# Antibody variants against the sporulation protein SpoVS

The target is stage V sporulation protein SpoVS, from Bacillota.

Target sequence: MSIQVLKVSGNSNINAVADTINKYVDEYGIVHIDAIGVKATYMTVKALIQAVEYLVSKGYRFNLRPYYVKVNTAGNDIQPISKTAIRWTLIAKGK

Starting antibody Fv, with each chain numbered sequentially: VH: QVQLVQSGAEVKKPGASVKVSCKASGYTFTDYNIHWVRQAPGQGLEWMGYIKPNDGNTKYNEKFKGKATMTSDTSASTAYMELSSLRSDDTAVYYCARAGKNKLAFAYWGQGTTVTVSS VL: DIVMTQSPSTLSASVGDRVTITCKASQSVLYHAAWYQQKPGKAPKLLISDASNLQSGVPSRFSGSGSGTEFTLTISSLQPDDFATYFCQQYASSNDTFGQGTKLEIK

The two are predicted to dock like this:
């Protein structure tokens, strides 16, 4: 079964992204986060810092790994366009 | 098929406690959190919090901290919610709910447990 | 908490009508919103997740759209089974919150 992918834009609210990351980790123990471009990447890093601070405060053991993936960016488009995104995979387990 | 079956209706006096159960079947109980949602008569839905059966950790909506205590028994595949120091405004239907696979929205709901608090 | 405000509170319509229910969030919830249907004495039933994803088994006359702060549930051709109360939900913040509900009544 596919792991939920949270897509972040340059216009995303950092607190909402961080809260959603934490909700997926709390519910499933794993989440992917994708960002394309400089502004979205910056927002993602700030949101991840906030999410990780929460996990540390709760005593979670976690692994956070960034890497490149190819993704389709067809929001309203009929034909998808393949772009390179940065993906972070966050895995966390409670104590 | 996923199923959540709740304990039956309760009538209580003010000051008493009640413990509502939610028995899960059709999936691995420890893979998913059990959420609790309140609906007062004629009112909307209020999220109360959840229990994580895999480790026993809980998260409460601040409004219900001190009122609600959420627990689980993994050997019985059952979640519980205890309401303490009942007041008439605790009269409501209480639902347990589970998120859908790889979703945060609640795809599965118990049938609800009516708790009535009256003198 | 993020406040979800539904409009209208009550909607009267006839079978075959196209109806639209709107939900407004007090701050951005991205696409993390859902819609539920509830009939008297029954548990809520999930219709739409993540703003626009139709739940399996839900008729295709139901659709959802929106992102950020505004979300819309549309029933393209109202059927007798659709008279119920509808709730939106956000799950982007620490506390889930629901809209106050929209009662859809037969005209």
């Amino acid at each position: 079964m596919s792991i939920q992918v949270l897509k972040v834009s340059g216009n995303s609210n950092i607190n909402a992204v961080a809260d959603t990351i934490n909700k997926y980790v709390d519910e499933y123990g794993i989440v992917h986060i994708d960002a394309i471009g400089v502004k979205a990447t910056y927002m993602t890093v700030k949101a991840l810092i906030q999410a990780v601070e929460y996990l540390v405060s709760k005593g979670y053991r976690f692994n956070l790994r960034p890497y490149y993936v190819k993704v389709n960016t067809a929001g309203n488009d009929i034909q998808p366009i393949s772009k390179t995104a940065i993906r972070w995979t966050l895995i966390a387990k409670g104590k | 098929q996923v199923q959540l079956v709740q304990s039956g209706a309760e009538v209580k006096k003010p000051g008493a406690s009640v413990k509502v159960s939610c028995k899960a079947s059709g999936y691995t109980f420890t893979d998913y959190n059990i959420h609790w949602v309140r609906q007062a008569p004629g009112q909307g839905l209020e999220w109360m919090g959840y229990i994580k059966p895999n480790d026993g950790n809980t998260k409460y909506n601040e409004k219900f901290k001190g009122k609600a205590t959420m627990t689980s028994d993994t050997s019985a595949s059952t979640a519980y919610m205890e309401l303490s120091s009942l007041r008439s405004d605790d009269t409501a239907v209480y639902y347990c709910a589970r998120a859908g696979k790889n979703k945060l929205a609640f795809a599965y709901w118990g049938q609800g447990t009516t708790v009535t608090v009256s003198s | 908490d993020i406040v979800m405000t539904q409009s209208p509170s009550t909607l009267s319509a006839s079978v075959g009508d196209r109806v639209t229910i709107t939900c407004k969030a007090s701050q951005s919830v991205l696409y993390h919103a859902a819609w539920y249907q509830q009939k008297p004495g029954k548990a809520p039933k999930l219709l739409i997740s993540d703003a626009s994803n139709l739940q399996s088994g839900v008729p295709s006359r139901f659709s959802g759209s929106g992102s950020g702060t505004e979300f819309t549930l549309t029933i393209s051709s109202l059927q007798p089974d659709d008279f119920a109360t509808y709730f939106c939900q956000q799950y982007a913040s620490s506390n889930d919150t629901f809209g106050q509900g929209t009662k859809l009544e037969i005209k």

Every structure here is modelled, and every statement about binding is a prediction drawn from those models, not a measurement.

## 1. Heavy K52Y + A99K

We begin with heavy K52Y + A99K, and predicted affinity is much lower. In the starting design, heavy Lys52 hydrogen-bonds to the backbone of target Asp26, while heavy Ala99 rests against target Glu27. The variant cannot be placed reliably on the target. Added bulk may be the trouble, but we cannot say at which position. The starting design remains the current lead.

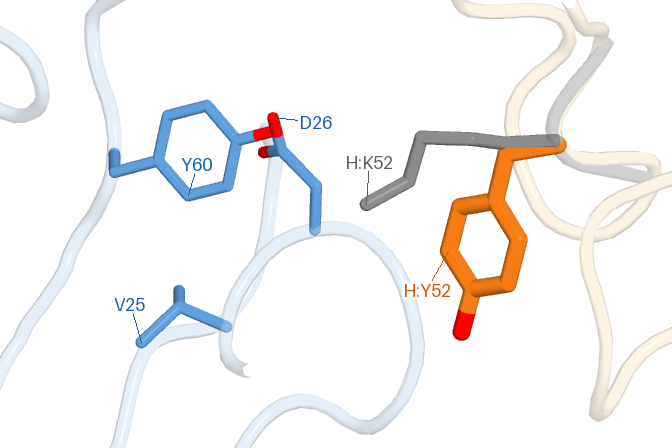
Heavy K52Y laid onto the earlier pose, with the old side chain gray, the new one orange, and target Val25, Asp26 and Tyr60 blue. Throughout, dashed lines are the polar contacts of just the one model drawn; the description keeps to bonds found in a majority of the models.

## 2. Heavy N33D + light S93E

With heavy N33D + light S93E, predicted affinity is again far lower. In the current lead, heavy Asn33 hydrogen-bonds to target Glu27 and the Asp26 backbone, and the backbone of light Ser93 bonds to target Lys23. The variant has no trustworthy pose, but both mutations bring negative charge toward an acidic patch, so repulsion is a reasonable guess.

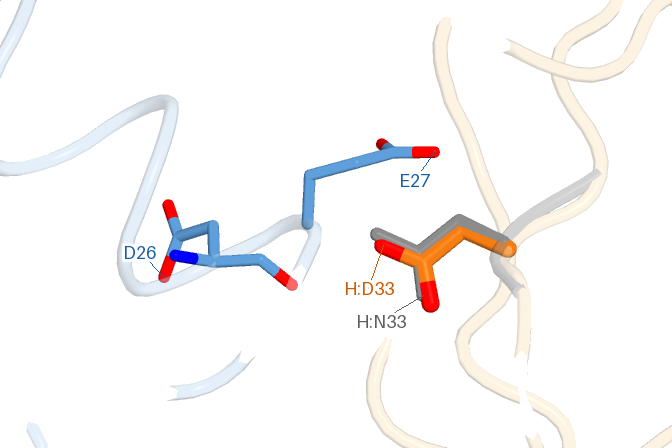
Heavy N33D laid onto the earlier pose, beside target Asp26 and Glu27.

## 3. Heavy K101N

Heavy K101N leaves predicted affinity about the same. The lysine, in CDR-H3, only grazes target Met1 and Tyr28, and the asparagine grazes just Tyr28. This side chain apparently has little to lose, and we keep the current lead.

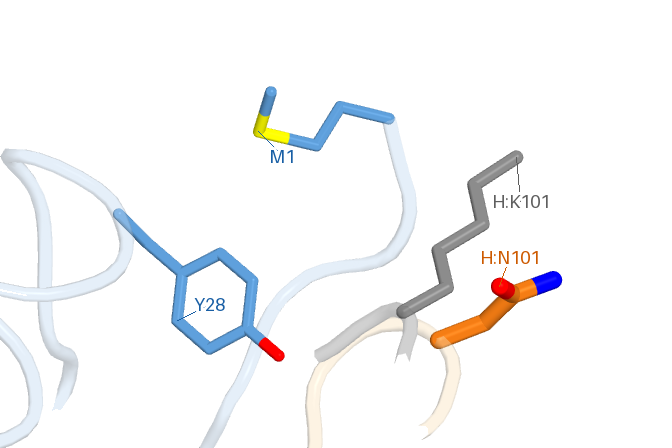
Heavy K101N with target Met1 and Tyr28.

## 4. Heavy G100A + light H32L

Next comes heavy G100A + light H32L, and predicted affinity is higher. Heavy position 100 keeps its backbone hydrogen bond to target Tyr28, and light position 32 still lies against target Thr20. Elsewhere, heavy Lys59 gains a salt bridge to target Asp26.

Alanine may steady CDR-H3, and leucine may suit threonine's methyl group better than histidine does, but we cannot divide the credit. Both mutations go forward in the current lead.

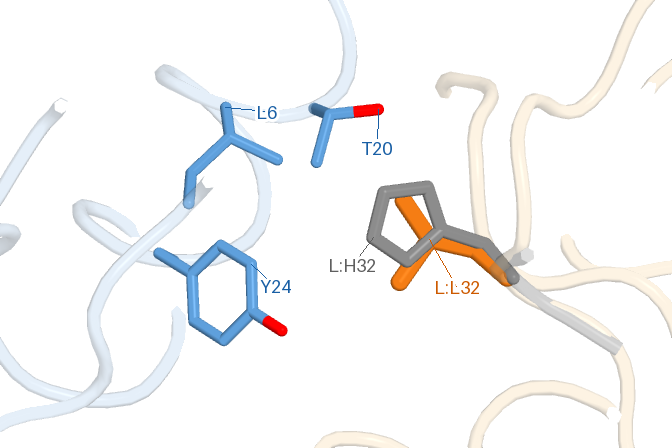
Light H32L with target Leu6, Thr20 and Tyr24.

## 5. Light S94R

After light S94R, predicted affinity is essentially unchanged. Serine and arginine alike merely brush target Lys23 from CDR-L3, so the longer, charged side chain finds no partner. Heavy Asn102 stops packing against target Ser2, at no evident cost. We leave this mutation behind.

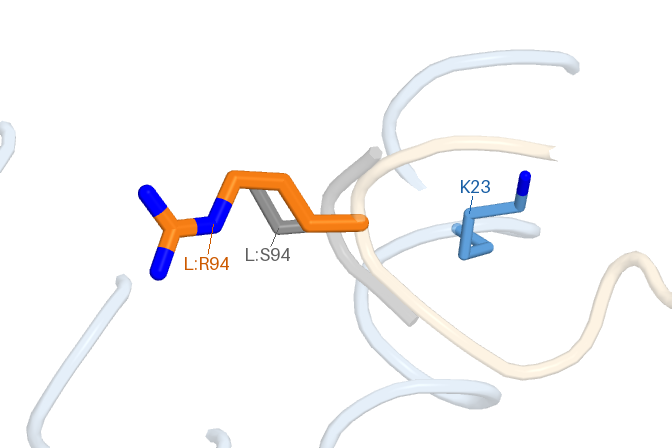
Light S94R near target Lys23.

## 6. Heavy N102T + A107G

Heavy N102T + A107G gives lower predicted affinity. Heavy Asn102 sits against target Ser2 and hydrogen-bonds to its backbone and side chain. Threonine gives all that up, keeping only the backbone bond to target Tyr28, and the heavy Lys59 salt bridge also disappears.

Threonine's shorter reach could explain this. Heavy position 107 has no lasting target contact either way, although glycine there might loosen the loop.

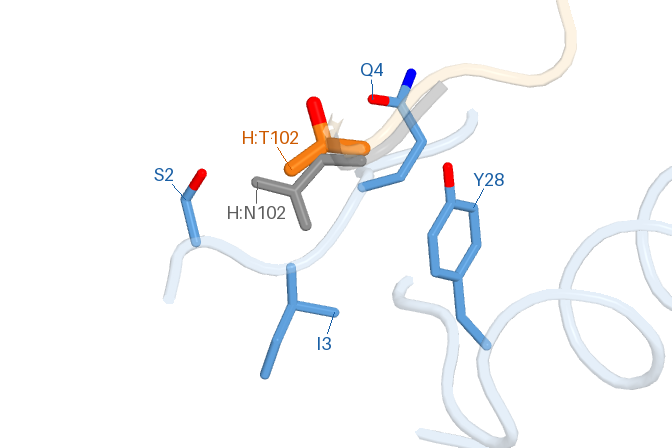
Heavy N102T with target Ser2, Ile3, Gln4 and Tyr28.

## 7. Heavy K103Y

One position along, heavy K103Y also lowers predicted affinity. Its backbone bond to target Tyr28 survives, and new packing appears between heavy Leu104 and target Tyr28, and between light Tyr31 and target Lys7. However, heavy Asn102 loses hydrogen bonds to the target's Ser2 backbone and Tyr28, and heavy Lys59 loses its salt bridge. The ring seems to shift the loop, costing more than the packing returns.

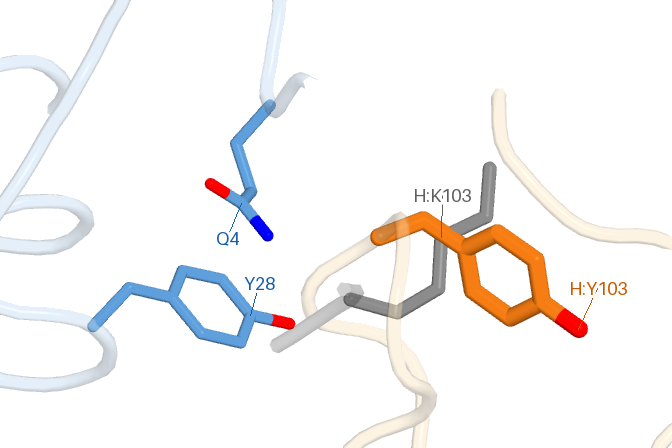
Heavy K103Y beside target Gln4 and Tyr28.

## 8. Heavy L104M

With heavy L104M, predicted affinity is higher. Leucine at this CDR-H3 position nestles against target Lys23, Tyr24 and Glu27. Methionine keeps those neighbours and also reaches target Gln4 and Tyr28, probably because its longer, unbranched chain follows the surface better.

The surroundings adjust too. Heavy Tyr32 moves from target Tyr28 to Ser2, and heavy Tyr50 and Lys52 pick up contacts with target Glu27. Heavy Asn33 loses its packing there and its bond to the target Asp26 backbone. This variant becomes the current lead.

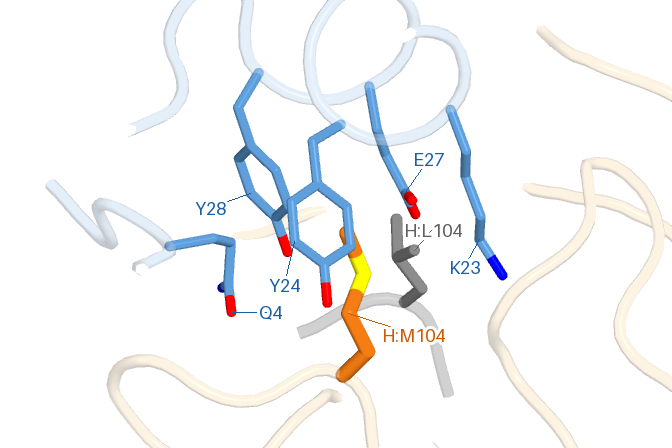
Heavy L104M among target Gln4, Lys23, Tyr24, Glu27 and Tyr28.

## 9. Light Y31S

Light Y31S makes predicted affinity much lower. The CDR-L1 tyrosine lies across target Leu6 and Lys7 and hydrogen-bonds to the Lys7 backbone. Serine holds no stable contact, and light Ser28 and Leu30 also let go of target Asn13 and Ser12, respectively. We can infer that the large ring anchors this loop on the target's strand.

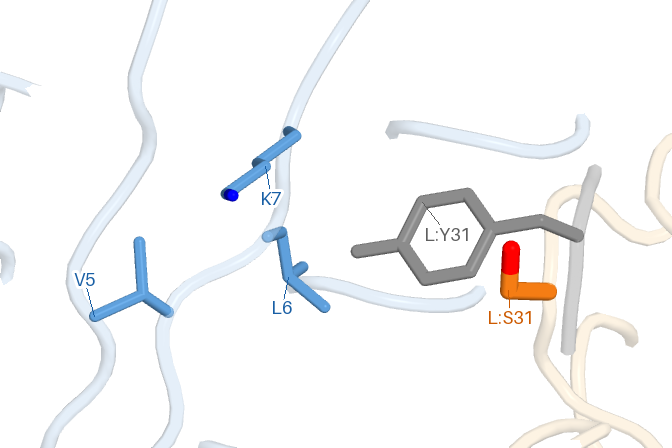
Light Y31S with target Val5, Leu6 and Lys7.

## 10. Heavy A100Y

For heavy A100Y, predicted affinity stays about level. By now the alanine only skims target Ser2, and tyrosine finds no consistent contact. Heavy Tyr32 loses its packing against target Ser2, and heavy Asn102 loses hydrogen bonds to target Ser2 and Ile3. The contacts do not explain why this costs so little. Alanine stays.

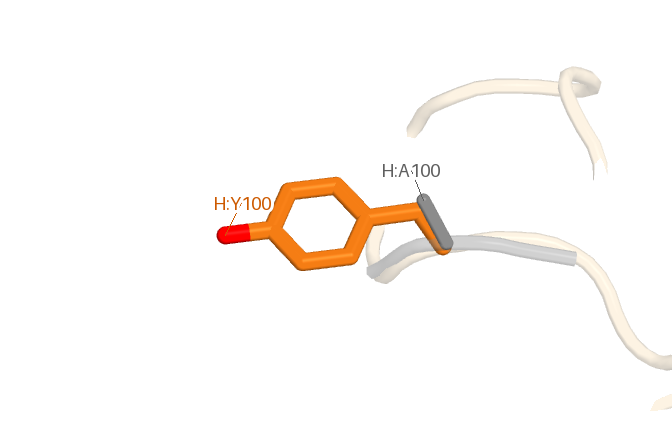
Heavy A100Y, with no target residue close enough to draw.

## 11. Heavy N33P

Now take heavy N33P: predicted affinity is higher. In the current lead, this CDR-H1 asparagine makes only glancing contact with target Glu27. Proline presses against both target Glu27 and Tyr28, while heavy Lys52 trades its bond to the Glu27 backbone for packing. A compact nonpolar ring plausibly serves better than an underused amide, and it may stiffen the loop. We carry proline forward.

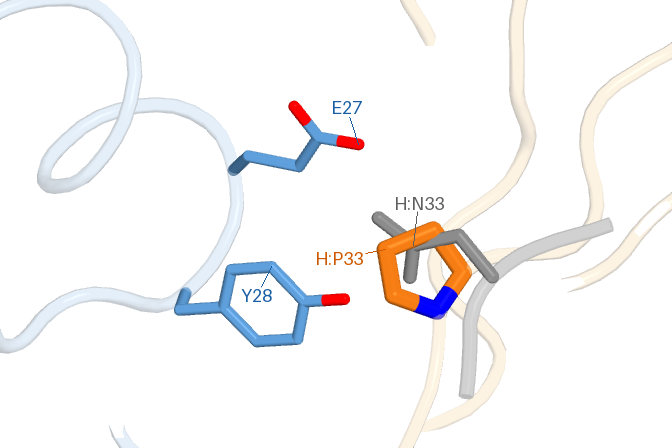
Heavy N33P beside target Glu27 and Tyr28.

## 12. Light Y91F + A92H

Light Y91F + A92H brings far lower predicted affinity. In the current lead, these CDR-L3 residues use their backbones to hydrogen-bond to target Lys23 and Thr20, respectively. Both bonds vanish, although histidine finds new contacts at target Ala16 and Asp19.

Light Asp96 also ends up near the like charge of target Glu27, from which heavy Met104 withdraws. The loop may be displaced, but either mutation could be responsible.

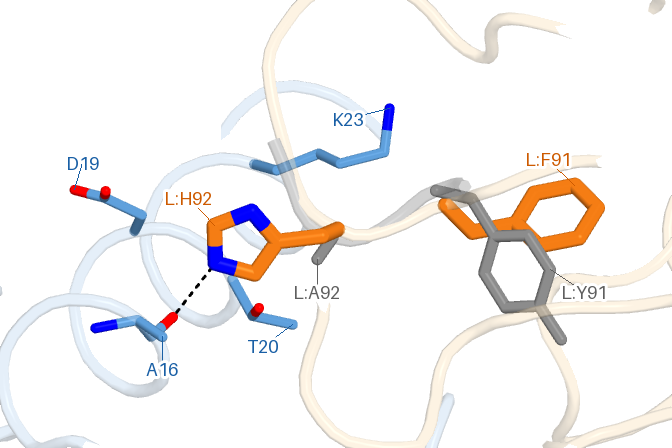
Light Y91F + A92H with target Ala16, Asp19, Thr20 and Lys23.

## 13. Heavy Y50K

With heavy Y50K, predicted affinity comes out lower. Lysine preserves this CDR-H2 position's packing against target Glu27 and even adds a salt bridge, but heavy His35 loses its hydrogen bond to that glutamate. The new charge pair may not repay the lost bond, the missing ring and the cost of taking lysine out of water.

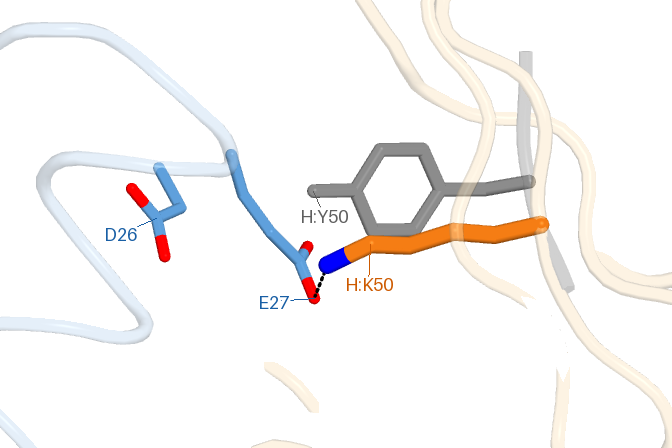
Heavy Y50K near target Asp26 and Glu27.

## 14. Heavy K52H + light D96W

Heavy K52H + light D96W sends predicted affinity much lower. In the current lead, heavy Lys52 bonds to the target Asp26 backbone and leans on Glu27, while light Asp96 forms a salt bridge with target Lys23. The variant yields no dependable pose. Tryptophan cannot supply that charge pair, and histidine is shorter than lysine, so both changes may contribute.

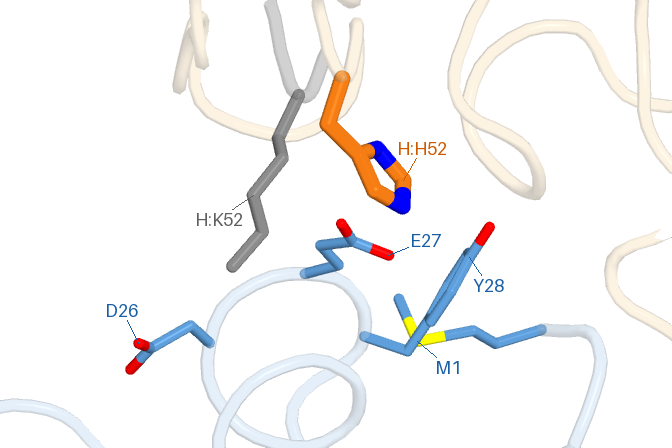
Heavy K52H with target Met1, Asp26, Glu27 and Tyr28.

## 15. Heavy A99V + N102T

For heavy A99V + N102T, we see lower predicted affinity. Heavy position 99 just brushes target Tyr28 either way. Threonine loses the hydrogen bonds that heavy Asn102 makes to target Ser2 and Ile3. Heavy Lys101 gains a backbone bond to target Gln4, but heavy Tyr32, His35 and Met104 lose contacts with target Ser2, Glu27 and Lys23, respectively. Threonine is again a suspect, though again it does not come alone.

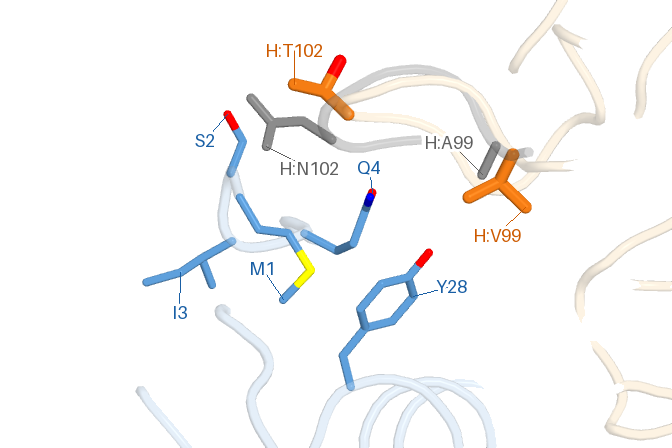
Heavy A99V + N102T with target Met1 through Gln4 and Tyr28.

## 16. Heavy Y32E + light L30M

Heavy Y32E + light L30M lowers predicted affinity. Glutamate replaces the tyrosine's packing against target Ser2 with hydrogen bonds to target Ser2 and Tyr28. Methionine keeps the leucine's contacts with target Ala16 and Val17 but loses Ser12. Heavy Met104 and light Ser28 also slip off target Glu27 and Asn13, respectively. The new hydrogen bonds apparently fail to make up for the lost packing.

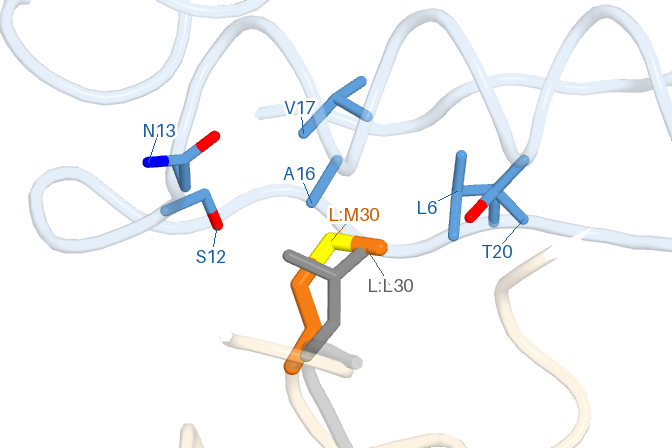
Light L30M among target Leu6, Ser12, Asn13, Ala16, Val17 and Thr20.

## 17. Heavy K52Y + N102Y

With heavy K52Y + N102Y, predicted affinity is far lower. Heavy Lys52 and Asn102 reach the target's backbone at Asp26 and Ile3, respectively, and both become bulky rings. Crowding is plausible, but without a reliable pose we cannot locate the problem.

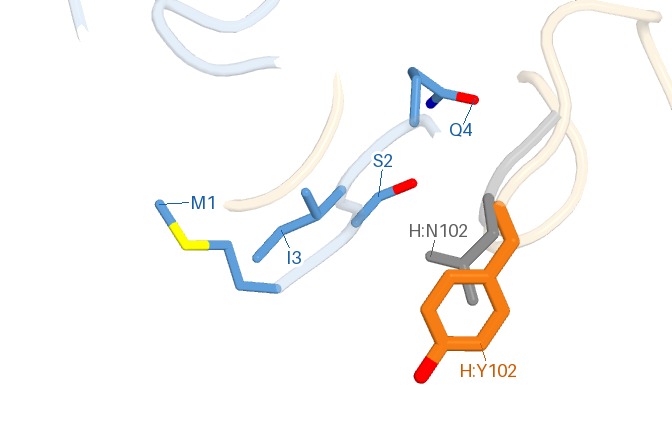
Heavy N102Y laid onto the earlier pose, beside target Met1, Ser2, Ile3 and Gln4.

## What SpoVS wants from a binder

The best design is variant 11, which carries heavy N33P + G100A + L104M and light H32L. Its predicted affinity is much higher than the starting design's, and its interface is modelled with confidence.

Final sequence: VH: QVQLVQSGAEVKKPGASVKVSCKASGYTFTDYPIHWVRQAPGQGLEWMGYIKPNDGNTKYNEKFKGKATMTSDTSASTAYMELSSLRSDDTAVYYCARAAKNKMAFAYWGQGTTVTVSS VL: DIVMTQSPSTLSASVGDRVTITCKASQSVLYLAAWYQQKPGKAPKLLISDASNLQSGVPSRFSGSGSGTEFTLTISSLQPDDFATYFCQQYASSNDTFGQGTKLEIK

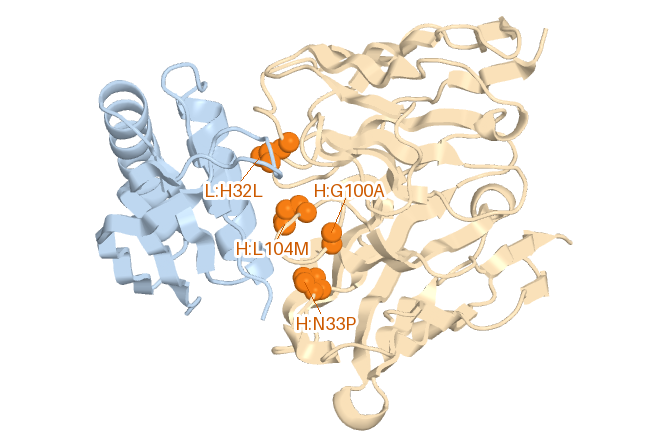
The whole final complex, with the target pale blue, the binder pale orange, and side chains that differ from the start as orange spheres.

The predictions favor close packing around the target helix from Lys23 to Tyr28. The clearest gains come from flexible, hydrophobic methionine at heavy 104 and compact proline at heavy 33. Around them, the favored arrangement keeps heavy His35 and aromatic Tyr50 on target Glu27, heavy Lys52 on the target Asp26 backbone, and acidic light Asp96 paired with target Lys23.

On the flanks, the models favor light Tyr31 on the target's strand, leucines at light 30 and 32, and a CDR-L3 backbone within reach of target Thr20 and Lys23. They also lean toward heavy Asn102 by the target's N-terminus. Support for the leucines, heavy Lys52 and Asn102, and light Asp96 comes only from paired mutations.

Heavy 100 and 101 and light 94 tolerate the single mutations tried, without predicted gain. The predictions argue against shrinking light Tyr31, against lysine at heavy 50 and tyrosine at heavy 103, and, less directly, against rings at heavy 52 or extra acids near target Asp26 and Glu27.